A phenylalanine at the very end of the chain is the landmark of this site on TusB, a sulfurtransferase complex subunit from Neptuniibacter. The binder is a 119-residue nanobody.

Target sequence: MTLHILNKSPSNTGVIKDMLQAVSENDSILMMEDAAYFVLEAHVAVFGSLPKSVQLYALSPDIEARGLSSKTPSIITLIDDKGFVQLCCDNSKTVSWF

Starting nanobody: QVKLQESGGGLVQPGGSLRLSCASSVPFPGLAMSGWYRQAPGKQRELVAGIIFPKRPIYADSVKGRFTISRDDAKNTVFLQMNSLTTEDTAVYYCNAMGTIGGDVPPYWGQGTQVTVSS

Predicted complex (target, then binder):
Amino acid sequence: MTLHILNKSPSNTGVIKDMLQAVSENDSILMMEDAAYFVLEAHVAVFGSLPKSVQLYALSPDIEARGLSSKTPSIITLIDDKGFVQLCCDNSKTVSWF
Amino acid sequence: QVKLQESGGGLVQPGGSLRLSCASSVPFPGLAMSGWYRQAPGKQRELVAGIIFPKRPIYADSVKGRFTISRDDAKNTVFLQMNSLTTEDTAVYYCNAMGTIGGDVPPYWGQGTQVTVSS
């Protein structure tokens, strides 16, 4: 199982397309920095074509820093920095899409 | 191939200090996470301190206020300053690196450096 880490905003469509093509069943996606904006309704739909087994995460510090706490849908799990470290440890591979 | 090399371990009395270094063959600023874990005999490996991309430090509760993680990006080296050491800090300390840019890379671990806190 692979953890895909994304820090690019939704405007970076090429990187997002490449990442989505690399995601497999049971993989996880973690959104950090400007990728926090993917929690917005206008952007979260990009993940709709992924297998249901793919888990979506966002770093709570990055969400809070951008004022997005109240706008995060339930399909995205917020995790703190310790949760991020644990998520990295729980996956056999980690890919950064920076 | 990523290589991580720890140094700075040793024997120290309670209340003493040590500074661990980890040199890397890859730039640390390009990693999703880098830092230090430790493992005492018979225990599971645990996080001590890390730097989450791009530069946010994280600490285990047991070391907050006593340990400081830092990074020299020009030297591709991460440091752990360990102060006010107690016997509970005795362990093998491992440098760790995860999530290189553009690569499908498993976590990298150094070989470990022994820290022993004893009278």
């Amino acid at each position: 199982m692979t953890l895909h880490i994304l820090n690019k905003s939704p405007s970076n469509t090429g990187v997002i397309k490449d990442m989505l093509q690399a995601v497999s069943e049971n993989d996880s996606i973690l959104m950090m920095e400007d990728a926090a904006y993917f929690v917005l309704e206008a952007h979260v739909a990009v993940f709709g074509s992924l297998p249901k087994s793919v888990q979506l995460y966002a770093l709570s510090p990055d969400i809070e820093a951008r004022g997005l706490s109240s706008k995060t849908p339930s399909i995205i799990t917020l995790i703190d920095d310790k949760g991020f470290v644990q998520l990295c440890c729980d996956n056999s591979k980690t890919v950064s899409w920076f | 191939q990523v290589k991580l090399q720890e140094s700075g371990g040793g024997l120290v009395q309670p209340g003493g200090s040590l500074r661990l270094s980890c040199a890397s063959s890859v730039p640390f600023p390009g990693l999703a996470m880098s830092g230090w874990y430790r493992q005492a005999p018979g225990k599971q490996r645990e996080l001590v301190a890390g730097i989450i991309f791009p530069k946010r430090p994280i600490y285990a509760d047991s070391v907050k206020g006593r340990f400081t993680i830092s990074r020299d990006d020009a030297k591709n080296t991460v440091f752990l300053q360990m102060n006010s050491l107690t016997t509970e800090d005795t362990a093998v300390y491992y440098c760790n690196a995860m999530g290189t840019i553009g690569g499908d890379v498993p976590p990298y671990w150094g070989q470990g450096t022994q820290v022993t806190v004893s009278s």

Numbering is sequential along each chain, with no antibody scheme. That landmark, target Phe98, follows a strand running from Lys93 to Ser96, along which the nanobody's CDR3 lies. CDR1, CDR2 and some framework residues meet a helical patch formed by target Asp81, Lys82, Phe84 and Val85.

Every structure and outcome here is a computed view of the interface, with no experiment behind it. Each step is compared with the template, meaning the best design so far.

## Step 1: position 33

Changing Met33 to Val in CDR1 leaves predicted affinity about the same. Methionine rests against target Val85, while the shorter valine meets both Phe84 and Val85. Binder Ile52, Met98 and Gly99 pick up contacts too, but these bring no clear advantage, so the template keeps methionine.

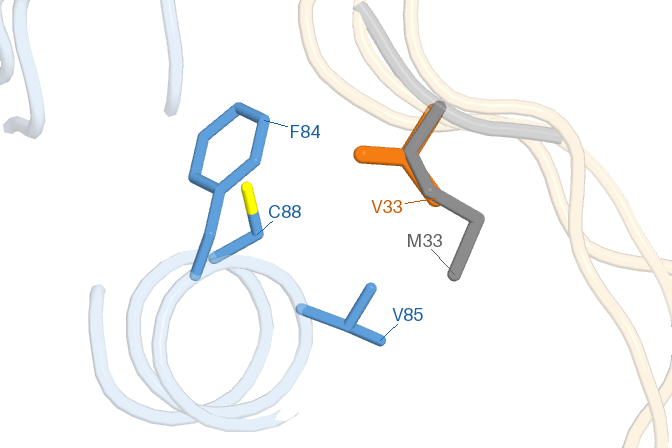
Met33 to Val beside target Phe84, Val85 and Cys88, with the old side chain gray, the new one orange and target residues blue. Only one of the repeated predictions is pictured each time, with dashes for its possible hydrogen bonds; some don't hold up in repeat predictions, and the text doesn't count them.

## Step 2: position 32

Ala32 to Gly, also in CDR1, is expected to reduce affinity sharply. The alanine only grazes target Ile5, Phe84, Ser96 and Phe98, yet the glycine variant cannot be placed reliably. The methyl group may fill a small hydrophobic space or help steady the loop.

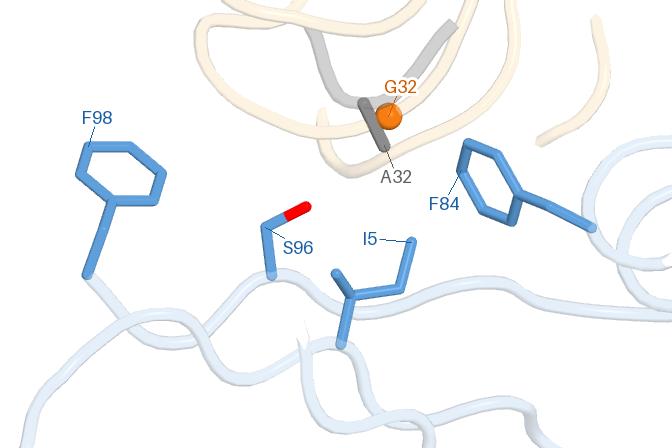
Ala32 to Gly among target Ile5, Phe84, Ser96 and Phe98.

## Step 3: position 54

With Pro54 to His in CDR2, the design underperforms badly in silico. Proline hardly reaches target Glu33, so its contacts do not explain why the binding mode becomes uncertain. Its ring may help shape CDR2.

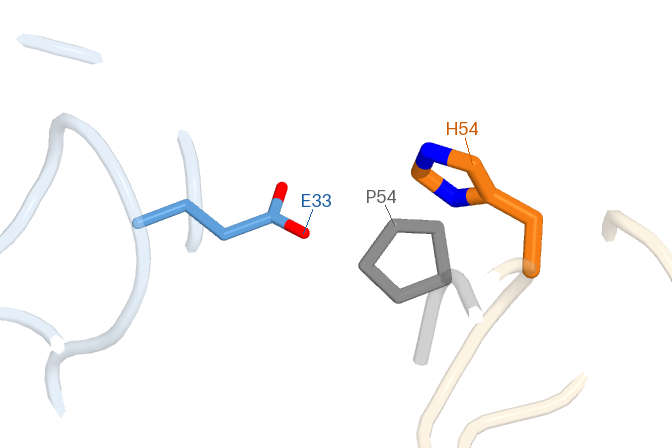
Pro54 to His near target Glu33.

## Step 4: position 104

Asp104 to Glu in CDR3 is computed to be favorable. Aspartate packs against target Lys93 and Val95 and forms a salt bridge with the lysine. Glutamate gives up the bridge but keeps the packing, and its extra methylene plausibly supplies the reach for a new hydrogen bond to target Thr2. Binder Gly99 also gains a backbone hydrogen bond to target Thr94. Glu104 joins the template.

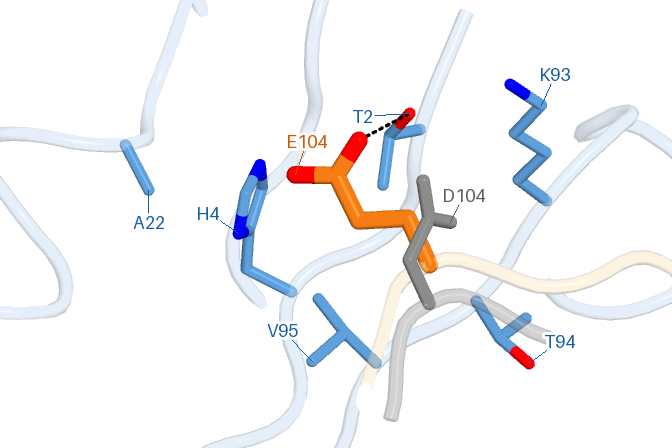
Asp104 to Glu with target Thr2, Lys93 and Val95.

## Step 5: position 32

For Ala32 to Leu, predicted affinity is much lower. The template's alanine sits against target Ile5, and leucine yields no dependable complex. Since glycine also fares poorly, the space seems to suit a methyl group and little more.

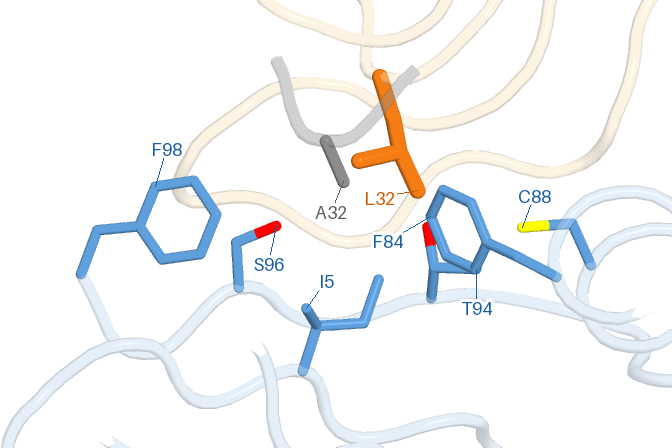
Ala32 to Leu near target Ile5, Phe84 and Phe98.

## Step 6: position 107

Pro107 to Arg in CDR3 is computed to be highly unfavorable. Proline just brushes target Ser92, whereas arginine hydrogen-bonds to the backbone of target Cys88 and Asn91 and leans on Cys89. However, binder Val105 loses its backbone pairing with target Thr94, and Glu104 stops packing against target Thr2. The new contacts apparently cost CDR3 some of its alignment with the strand.

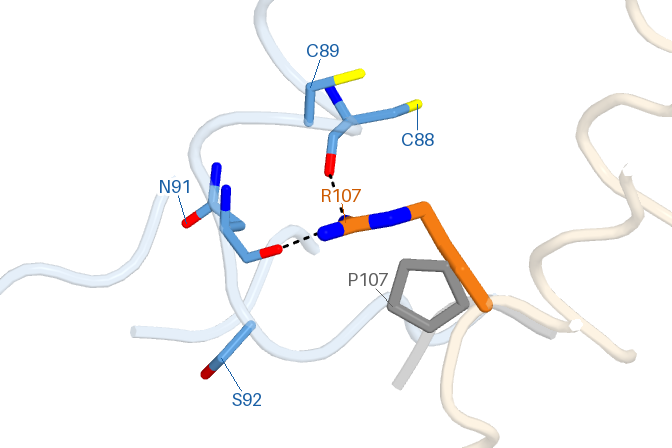
Pro107 to Arg by target Cys88, Cys89, Asn91 and Ser92.

## Step 7: position 99

Gly99 to Pro in CDR3 underperforms by a wide margin in silico. The glycine backbone hydrogen-bonds to target Thr94 and Ser96. Proline lacks an amide hydrogen and restricts backbone angles, which may be why no convincing arrangement emerges.

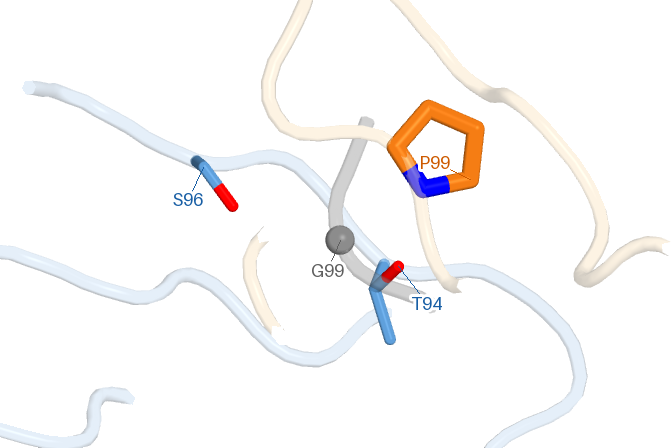
Gly99 to Pro alongside target Thr94 and Ser96.

## Step 8: position 53

Phe53 to Arg in CDR2 is expected to enhance affinity. Phenylalanine lies against target Met32 and Phe98. Arginine leaves Met32, stays on Phe98 and forms a salt bridge with target Glu33. A long side chain with a positive tip seems well suited to a spot where an aromatic ring adjoins an acid. Arg53 is carried forward.

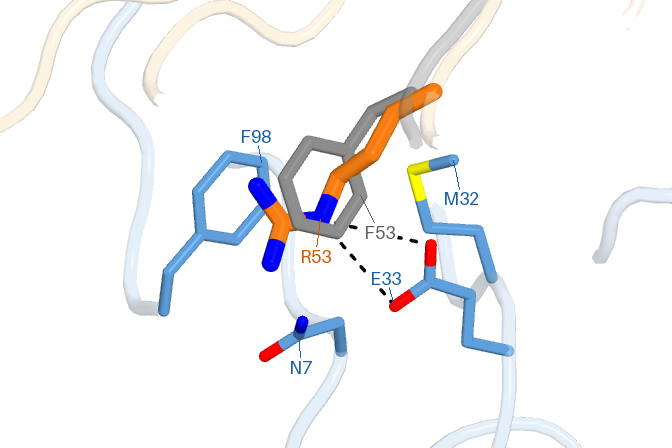
Phe53 to Arg with target Met32, Glu33 and Phe98.

## Step 9: positions 32 and 53

Combining Ala32 to Ile with Arg53 to Trp makes predicted affinity far lower, and the complex is no longer modelled with confidence. Isoleucine adds bulk where alanine meets target Ile5, and tryptophan cannot keep the salt bridge to target Glu33. Either could be responsible.

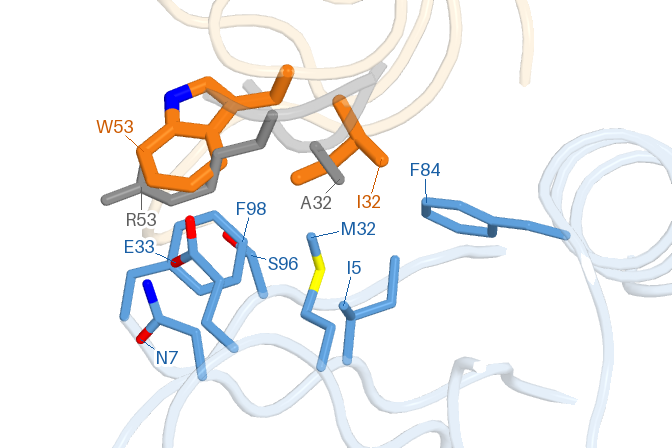
Arg53 to Trp and Ala32 to Ile near target Ile5, Glu33 and Phe98.

## Step 10: position 56

The CDR2 replacement Arg56 to Ser is computed to be strongly unfavorable. Arginine packs against target Pro61 and Asp81 and pairs its charge with the aspartate. Serine is short and neutral, which probably explains why the variant finds no reliable fit.

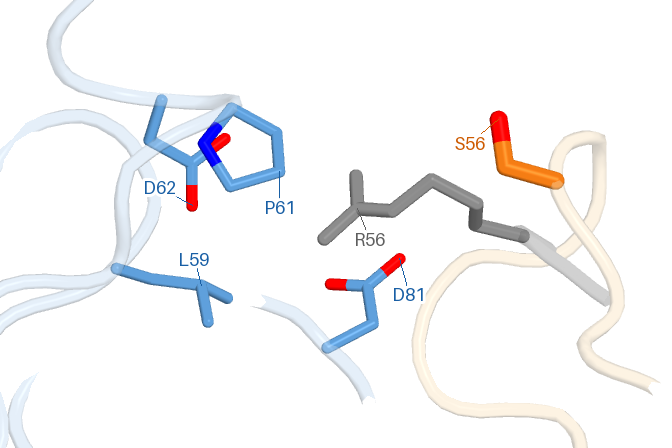
Arg56 to Ser, laid onto the earlier design's pose, near target Pro61 and Asp81.

## Step 11: positions 52 and 99

Together, Ile52 to Arg and Gly99 to Met are expected to reduce affinity greatly. The nanobody's placement becomes uncertain. Arginine brings charge to a CDR2 position that packs against target Asp81 and Phe84, while methionine may crowd the backbone bonds to target Thr94 and Ser96. Their effects cannot be separated.

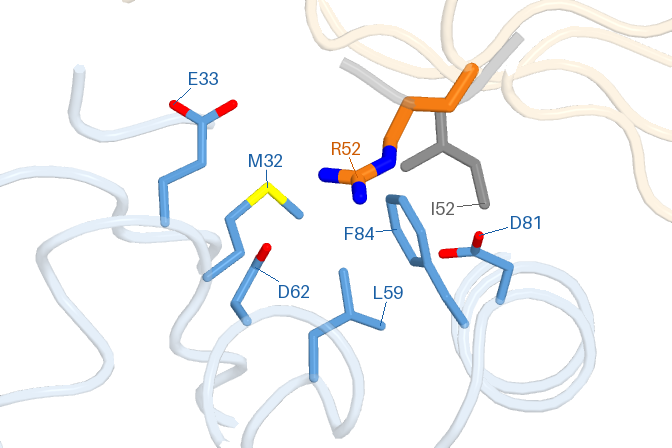
Ile52 to Arg near target Asp81 and Phe84.

## Step 12: position 103

Gly103 to Arg in CDR3 outperforms the template in silico. Both residues only skim target Thr94 and Val95, so direct contacts do not account for this. Binder Gly102 gains a backbone pairing with target Ser96 while Glu104 comes off target Lys93, suggesting that the loop settles differently. The template takes on Arg103.

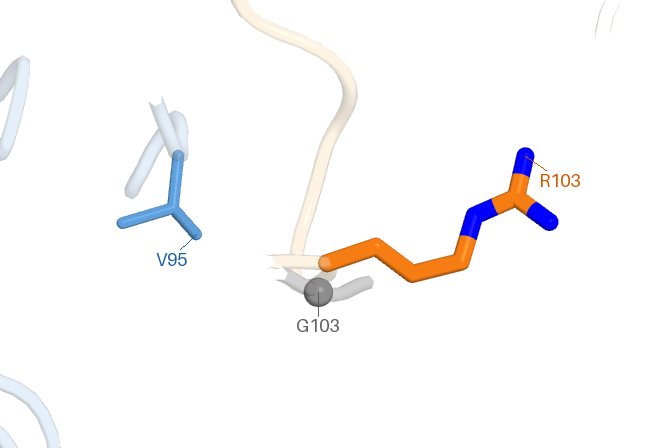
Gly103 to Arg beside target Val95.

## Step 13: position 99

Predicted affinity is much lower with Gly99 to Thr. Glycine's hydrogen bonds to target Thr94 and Ser96 give way to a faint touch. Binder Thr100 also loses its backbone pairing with Ser96, and Glu104 lets go of target Thr2, although binder Ala32 now meets target Phe98. Taken with the proline result, this suggests that a side chain here keeps CDR3 from lying close to the strand.

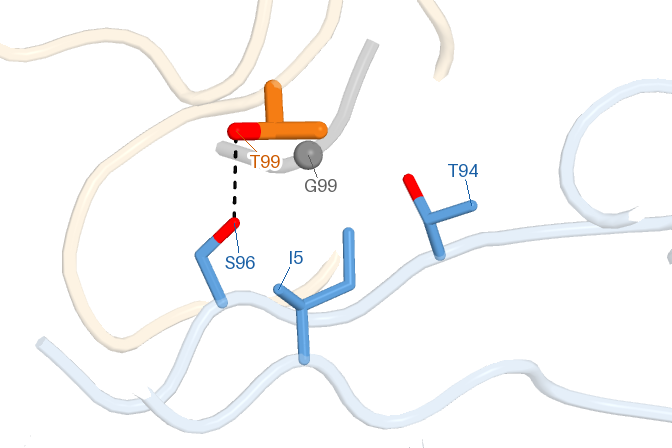
Gly99 to Thr with target Ile5, Thr94 and Ser96.

## Step 14: positions 54 and 58

Pro54 to Asn plus Ile58 to Asp, both in CDR2, underperforms severely in silico, with no trustworthy binding mode. Isoleucine packs against target Asp81 and Lys82, so an aspartate there could be repelled by Asp81. But the proline near target Glu33 has already proved sensitive, and neither replacement can be singled out.

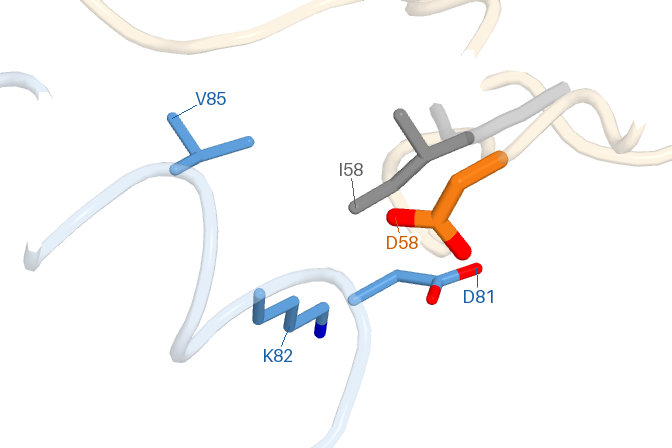
Ile58 to Asp near target Asp81, Lys82 and Val85.

## Step 15: position 56

Arg56 to Gly is expected to cause a large drop in affinity. Glycine can supply neither the packing against target Pro61 nor the salt bridge to Asp81, and the modelled complex is unreliable. As with serine, the likely cause is the loss of a long, positive side chain.

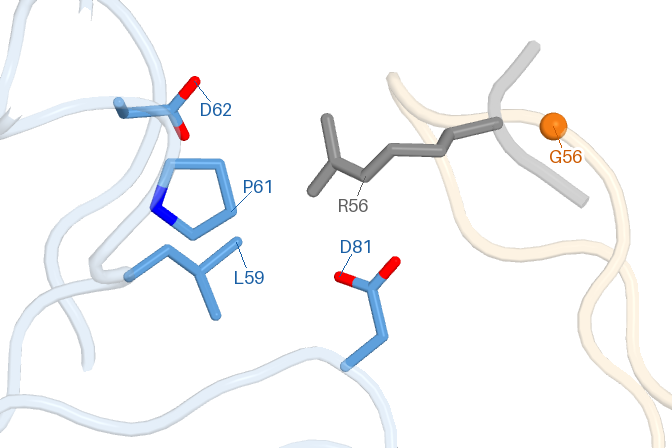
Arg56 to Gly near target Pro61 and Asp81.

## Step 16: positions 33 and 100

With Met33 to Val and Thr100 to Gln, predicted affinity is higher. Valine keeps methionine's contacts with target Phe84 and Val85 but gives up Cys88. In CDR3, glutamine pairs its backbone with target Ser96 just as threonine does. Binder Ile52 now reaches target Val85, binder Met98 meets target Cys89, and the binder's Tyr59 backbone hydrogen-bonds to target Lys82.

Valine alone is neutral in step 1, which hints at glutamine or the combination, but the template has changed since then. Both replacements are kept.

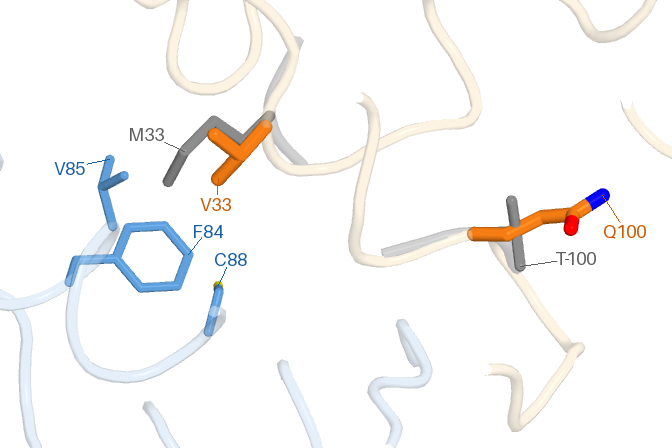
Met33 to Val and Thr100 to Gln, with target Phe84, Val85 and Cys88.

## Step 17: positions 52 and 106

The pair Ile52 to Leu and Pro106 to Leu is computed to be very unfavorable, and no credible fit is found. Isoleucine nestles against target Asp81, Phe84 and Val85, while the CDR3 proline rests on target Lys93. Altered branching, a looser loop or both could be the cause.

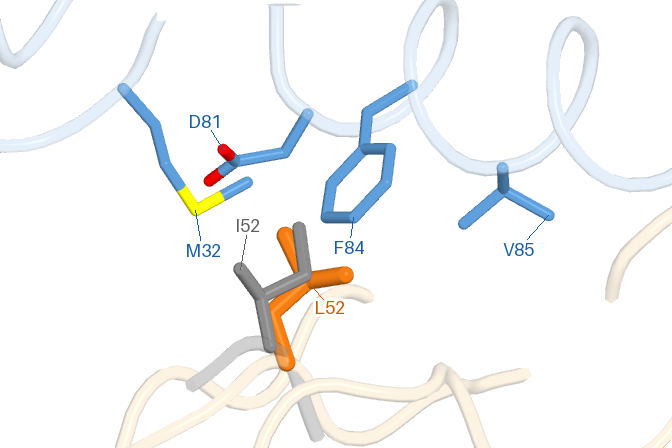
Ile52 to Leu near target Asp81, Phe84 and Val85.

## Step 18: position 32

Ala32 to Met underperforms in silico. Methionine extends beyond target Ile5 to the target's own Met32, Phe84 and Phe98. Meanwhile, binder Gly99 loses its hydrogen bonds to target Thr94 and Ser96, and Gln100 its pairing with Ser96. The added bulk seems to displace CDR3, so alanine stays.

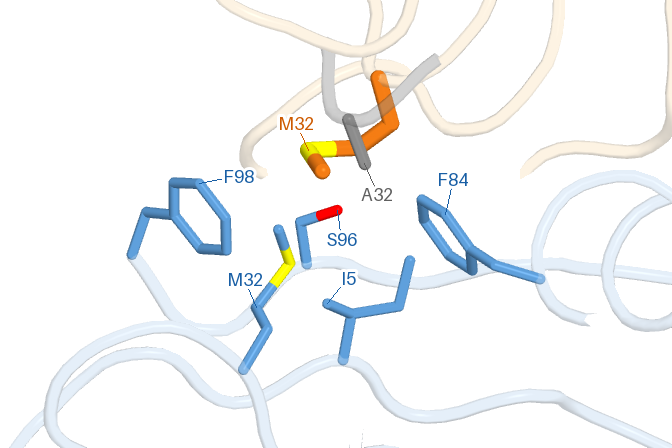
Ala32 to Met among target Ile5, Met32, Phe84 and Phe98.

## What this target wants

The best design comes from step 16 and carries Val33, Arg53, Gln100, Arg103 and Glu104. It far outperforms the starting nanobody in silico, and its interface is predicted with confidence.

Final nanobody: QVKLQESGGGLVQPGGSLRLSCASSVPFPGLAVSGWYRQAPGKQRELVAGIIRPKRPIYADSVKGRFTISRDDAKNTVFLQMNSLTTEDTAVYYCNAMGQIGREVPPYWGQGTQVTVSS

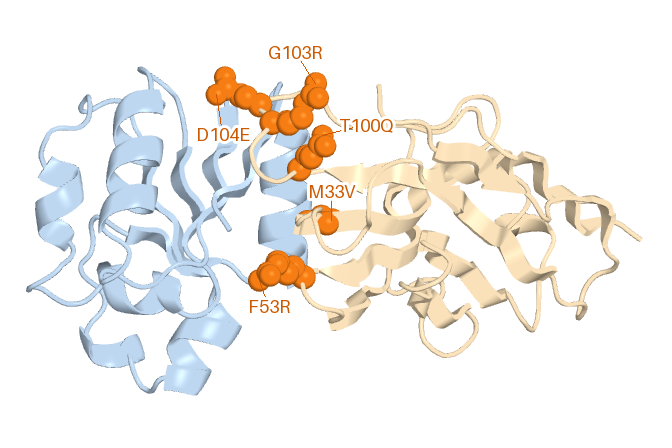
The final complex, with the target pale blue, the binder pale orange and side chains that differ from the start as orange spheres.

The predictions favor a CDR3 whose backbone lies tight along target Thr94 and Ser96, bonded through binder Gly99, Gln100, Gly102 and Val105. They prefer glycine at 99, glutamate at 104 to reach target Thr2, and, for less clear reasons, arginine at 103.

They also favor long, positive side chains at binder 53 and 56, facing target Glu33 and Asp81, while binder Asp61 complements target Lys82. Hydrophobic residues at binder 33, 47, 52 and 58 cover the patch around target Val85, and binder Ile101 rests on target Phe98.

The changes to avoid, by these predictions, are making Ala32 larger or smaller, adding a side chain at 99, stripping Arg56, and replacing Pro54 or Pro107. Extra side-chain contacts are a poor trade when they cost CDR3 its backbone hydrogen bonds.